The target is a DUF3024 domain-containing protein from Paenibacillus.

Target sequence: MNERIDPFTVKKVEYLLNGYIALKVPGYVRSDVRLIYQIEDNCLILTEERPSNETESWDRTDIVQFRWEENHWHVYARQEAESWQRVKEIAPNPCFEEQLEQVEIDPAGIFWTG

Starting minibinder sequence: SAVAALQRVRSQEEFRALFRALMRPGPRGFDRVSPAEARAVIETVERNAPGYRNSFRFLRRLLQ

Backbone model:
Amino acid sequence: MNERIDPFTVKKVEYLLNGYIALKVPGYVRSDVRLIYQIEDNCLILTEERPSNETESWDRTDIVQFRWEENHWHVYARQEAESWQRVKEIAPNPCFEEQLEQVEIDPAGIFWTG
Amino acid sequence: SAVAALQRVRSQEEFRALFRALMRPGPRGFDRVSPAEARAVIETVERNAPGYRNSFRFLRRLLQ
């Protein structure tokens, strides 16, 4: 069952993510790369966008999916174009900041490829 | 300034604390980083806080 995240948790996560994105992608590089996120039901997906070489649109790469289940954030990495697999090295955790930090450090090199 | 502080970090623990502080209440000080300042911050991170090498990967594009 895909439960929606409560509004207060959503706002806390958005506050953290907006600050994180702004720090990671300064305004003067945003013509070349963007980080965006979307929250739907219990899932939050962080996506990198960059200009397409072949079109006027943006190419997208999903970086990470966070799932809020049983009061814990579970971290998933893109397995294939349309599938997600939980990252077993990152234990479920109620603290979003700690999960975001594990993604930032990325010791296995699975989120920030390129 | 935030940029000066980032250039002076000596460890991953110091960087972690500063990075978390800079995410709150927003990134105002960092949006006006010159290329020279960006280079100095990136070199400091690579030297003293390599676990945070990804923190400025997009900024690095400016230094191509």

Nothing here is measured in a lab: every structure is computed, and every effect is judged from the predicted interface.

Carrying S55D, the binder is predicted to form a far weaker interaction with the target than the starting design, the current lead. In helix 5, S55 hydrogen-bonds to target E104 through both backbone and side chain. The mutant has no reliable pose, but aspartate would plausibly be repelled by that glutamate.

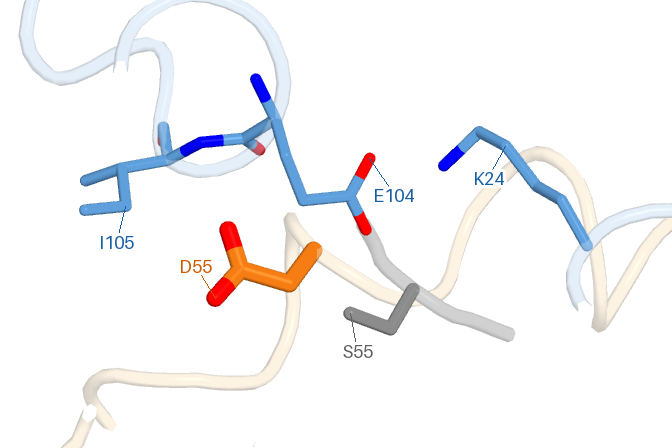
S55D laid onto the earlier pose, with the old side chain gray, the new one orange, and target K24, E104 and I105 blue. Here and below, any dashes link polar atoms that lie close in one sampled model; some don't hold up in repeat predictions, and the text doesn't count them.

N54G yields a binder expected to grip the target far less firmly than the current lead. N54 packs against target W112 and hydrogen-bonds to the backbone of target E104, while its own backbone bonds to target K24. The mutant cannot be placed with confidence. Glycine removes the side chain and may also loosen helix 5.

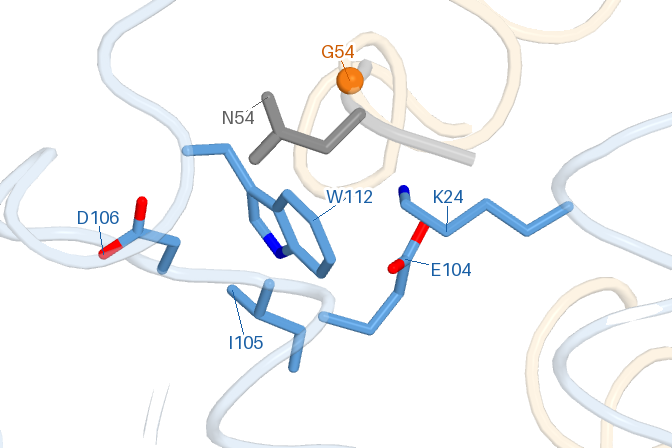
N54G, with target K24, E104, I105, D106 and W112.

Introducing M23L/L59W is predicted to lower binding sharply. In the current lead, M23 in helix 2 rests on target Y20, and L59 in helix 5 on target Y28. A branched leucine or bulky tryptophan might fit poorly, but the mutant's placement is uncertain and neither mutation can be blamed alone.

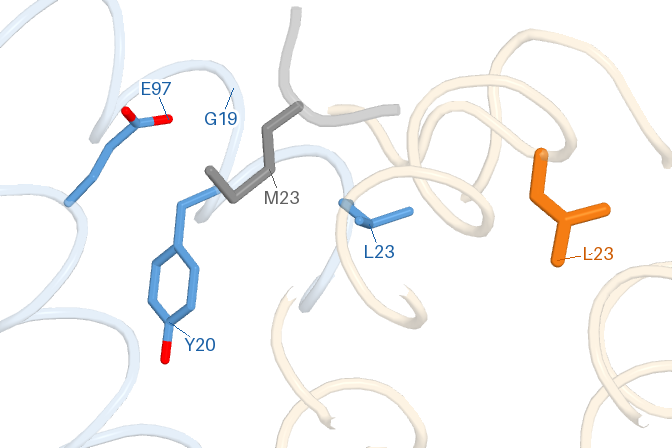
M23L laid onto the earlier pose, near target G19, Y20, L23 and E97.

Against the target, F30I/F58Y makes for a better predicted binder, which becomes the current lead. In helix 3, I30 keeps the phenylalanine's contacts with target L23 and P26. Y58 still sits among target K24, V25, V33, L35 and E48, giving up W112 but gaining a hydrogen bond to E48. Its hydroxyl is a plausible source of the gain, though this pair does not separate the two effects.

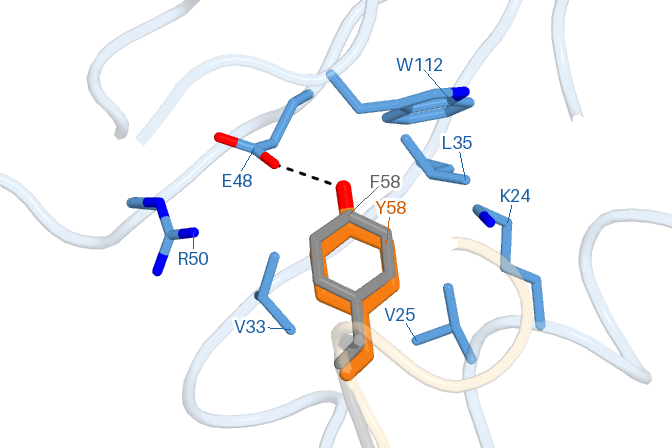
F58Y among target K24, V25, V33, L35, E48 and W112.

With M23L/N54G on the binder, computed binding is far down against the current lead. L23 keeps target Y20 and adds target L16 and E97, while G54 retains only the backbone bond to target K24. Binder R20 and R24 also lose their salt bridges to target E97. The earlier N54G result suggests that glycine accounts for at least part of the drop.

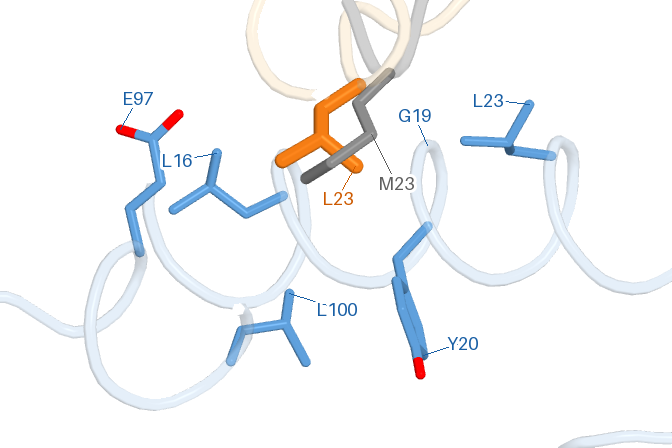
M23L, with target L16, Y20 and E97.

The F19R variant is predicted to perform better than the current lead, and replaces it. In helix 2, F19 lies against target Y20, L23 and E104. Arginine keeps the Y20 and E104 packing and adds salt bridges to target E101 and E104. A long, positive side chain appears to suit this acidic patch, even though binder R20 and R24 lose bridges to target E101 and E97, respectively.

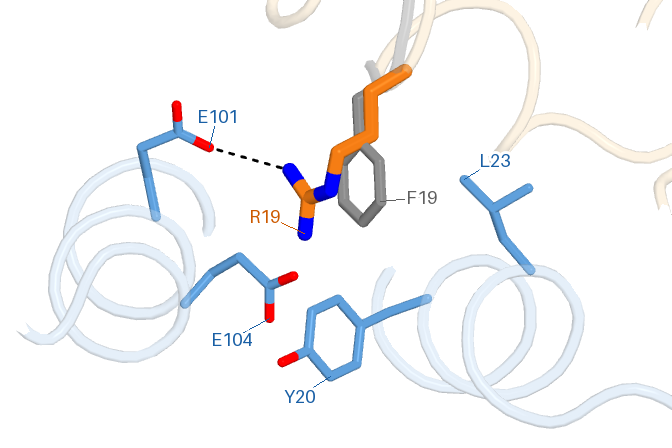
F19R beside target Y20, L23, E101 and E104.

Carrying D31R, the binder forms a modelled interaction that roughly matches that of the current lead. D31, in helix 3, hydrogen-bonds to the backbone of target G27. Arginine only grazes target Y28, while binder R32 settles against that ring. The hydrogen bond seems dispensable, or else offset by the new packing. D31 stays.

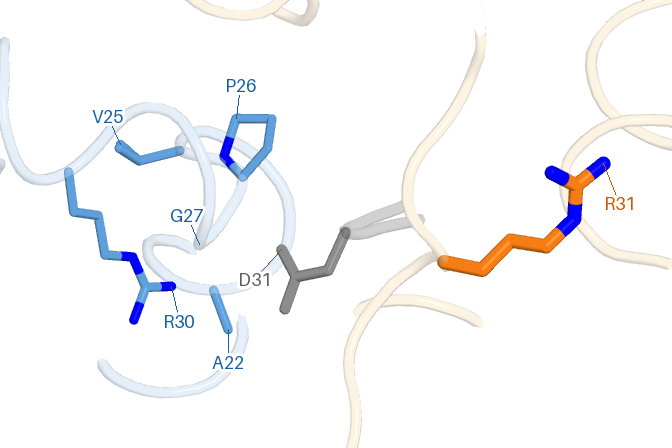
D31R near target P26, G27 and R30.

N54G, now made on the current lead, yields a binder predicted to grip less firmly. The backbone bond to target K24 survives, but the contacts with target E104 and W112 go. Neighbouring binder R53 also loses its hydrogen bonds to the backbone of target I105 and D106, suggesting that asparagine helps position this stretch of helix 5.

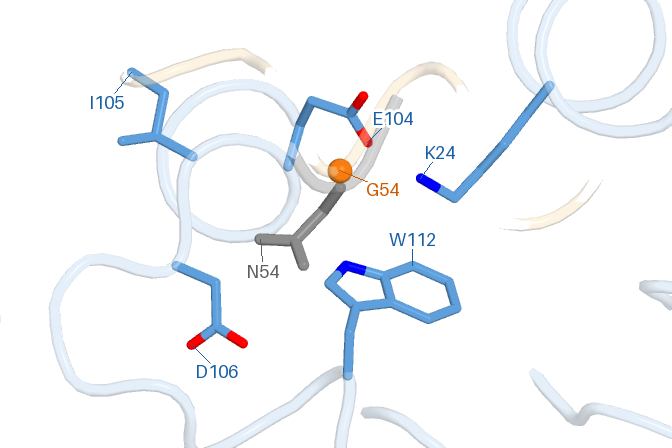
N54G beside target K24, E104, I105, D106 and W112.

Introducing D31S is expected to lower binding greatly. Serine trades the bond to target G27 for packing against target Y28. Further away, binder R19 stops packing against target Y20 and E104 and approaches the like charge of target K24, while binder R20 loses its bridge to target E97. Since D31R gives up the same hydrogen bond without apparent cost, this wider shift is the likelier cause.

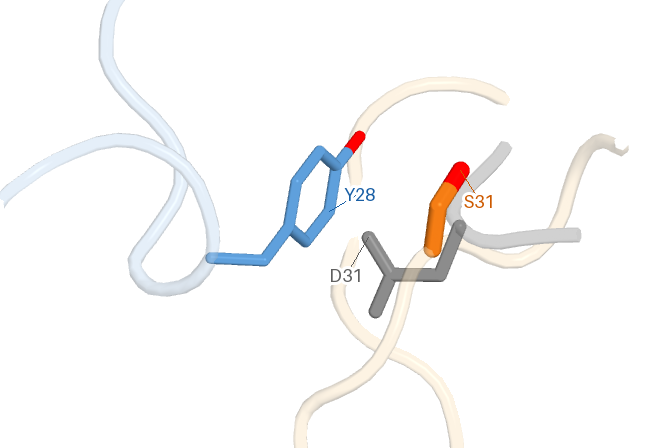
D31S and target Y28, with the old binder laid onto the new pose.

Y58K makes for a far worse binder in the prediction. Y58 fills a largely nonpolar pocket and hydrogen-bonds to target E48. Lysine could in principle pair with that glutamate, but no trustworthy pose emerges. A flexible, charged chain probably cannot replace the ring against target V25, V33 and L35.

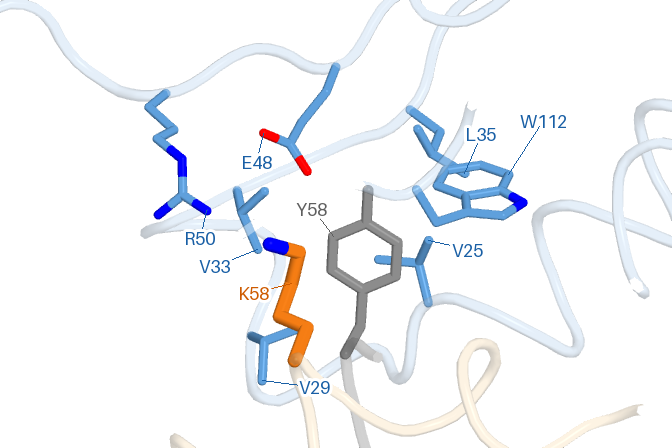
Y58K laid onto the earlier pose, among target V25, V33, L35 and E48.

With V33N on the binder, predicted binding is down from the current lead. This loop position only brushes target Y28 as either valine or asparagine, and binder R20 regains a salt bridge to target E101. The contacts do not explain the loss.

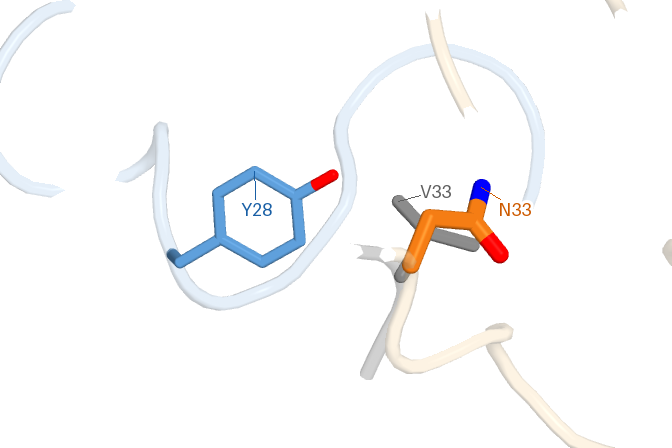
Binder mutation V33N, with target Y28.

The Y58F variant is computed to perform worse than the current lead. Phenylalanine keeps the pocket contacts and recovers target W112, but cannot hydrogen-bond to target E48. This reversal isolates the hydroxyl and supports its part in the earlier F30I/F58Y gain.

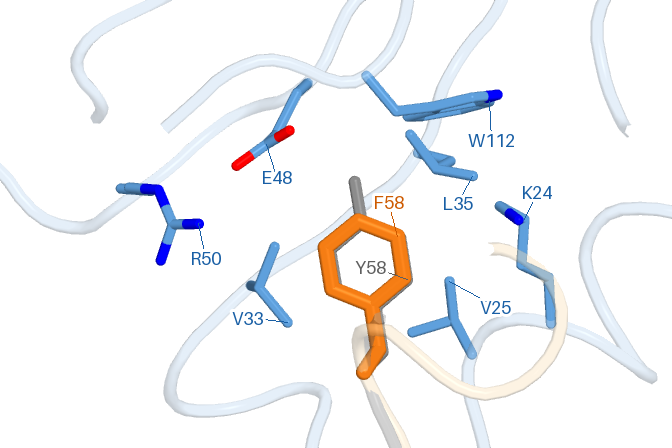
Y58F among target V25, V33, L35, E48 and W112.

Carrying V33L/R53E, the binder forms a weaker predicted interaction than the current lead. L33, like valine, makes only glancing contact with target Y28. R53 hydrogen-bonds to the backbone of target I105 and D106, whereas E53 finds no lasting partner. Glutamate's side chain cannot donate to backbone carbonyls, which may explain the loss, although V33L could contribute.

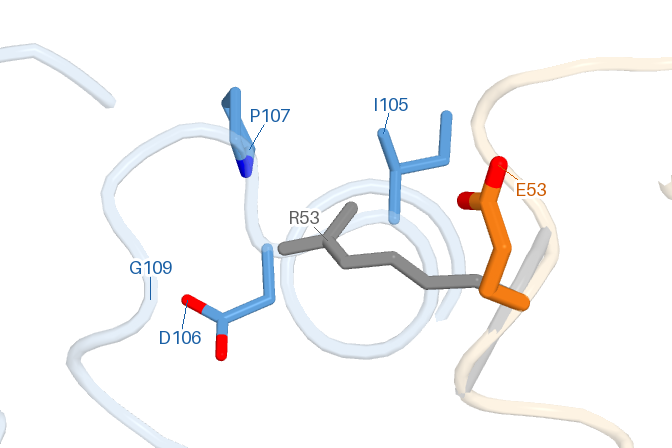
R53E near target I105, D106, P107 and G109.

P25S/I30L yields a binder predicted to grip more firmly, and it becomes the current lead. In helix 2, P25 touches target Y15, while S25 has no persistent contact. I30 by now only skims target L23 and P26, whereas leucine packs against that L23. Binder R16 and R20 gain salt bridges to target E98, and R20 another to target E101. Closer packing or a helix freed of proline could be responsible; the pair leaves this open.

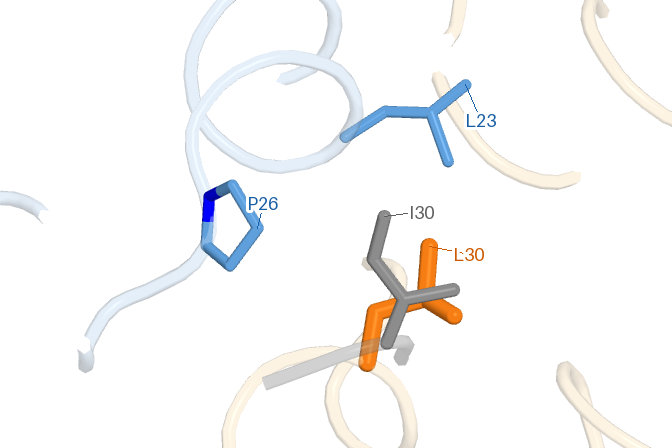
I30L beside target L23 and P26.

Introducing R19Y/Y58F is predicted to lower binding relative to the current lead. Y19 adds packing against target Y20 and L23 but replaces the salt bridge to target E104 with a hydrogen bond. F58 again loses the bond to target E48, and binder R16 and R20 lose their bridges to target E98. Extra nonpolar contact apparently does not repay these polar losses.

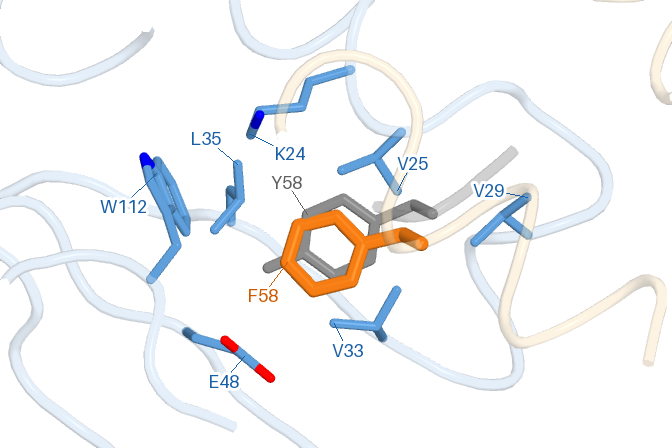
Y58F, with target K24, V25, V29, V33, L35, E48 and W112.

R19F makes for a worse modelled binder than the current lead. Phenylalanine lies against target Y20 and L23, but the salt bridge to target E104 disappears, as do those from binder R16 and R20 to target E98. With Y58 untouched, this points to the value of positive charge at binder position 19.

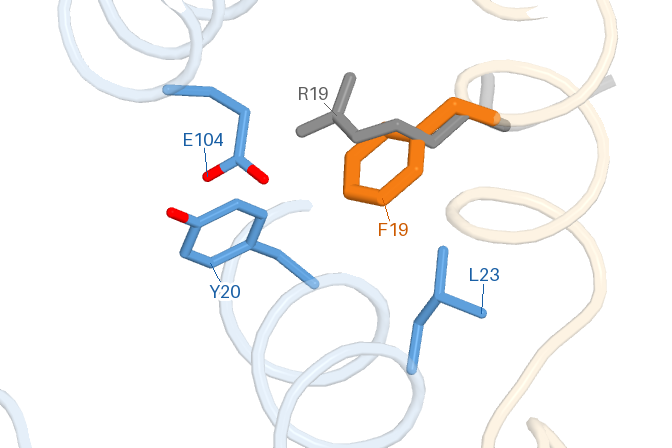
R19F beside target Y20, L23 and E104.

With P27F on the binder, predicted binding is up on the current lead, and the mutation is kept. The loop proline scarcely reaches target A22. Phenylalanine packs against target L23, and neighbouring binder R28 now rests on target A22. The ring probably covers more of this nonpolar patch, and removing proline may let the loop adjust.

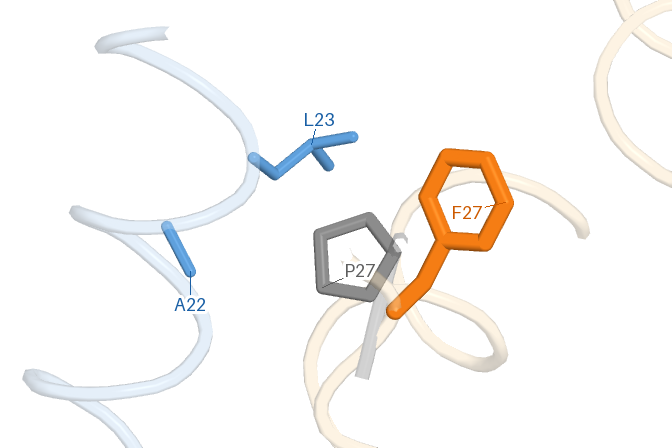
P27F beside target A22 and L23.

The best design overall carries F19R/P25S/P27F/F30L/F58Y. It is predicted to bind far better than the start, with a confidently modelled interface.

Final sequence: SAVAALQRVRSQEEFRALRRALMRSGFRGLDRVSPAEARAVIETVERNAPGYRNSFRYLRRLLQ

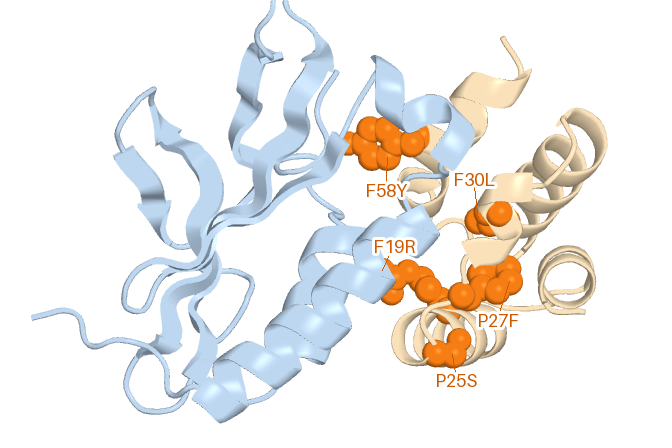
The final complex, with the target pale blue, the binder pale orange, and side chains that differ from the start as orange spheres.

The predictions favor a binder anchored through helix 5. Position 58 does best with tyrosine, whose ring fills the pocket around target V25, V33 and L35 while its hydroxyl reaches target E48. Binder R53, N54 and S55 supply hydrogen bonds to the target stretch from E104 to D106, and N54 also packs against target W112.

On helix 2, they favor positive charge: arginine at position 19 for target E104, supported by binder R16, R20 and R24 facing target E97, E98 and E101. Near target L23 they favor nonpolar bulk, namely phenylalanine at binder position 27 and possibly leucine at 30, whose effect is not separated from P25S.

On the binder, the predictions argue against glycine at 54, aspartate at 55, lysine or phenylalanine at 58, an aromatic ring in place of R19, and probably glutamate at 53. Serine at 31 and asparagine at 33 also lower predicted binding, so even a position with little target contact is not necessarily free to change.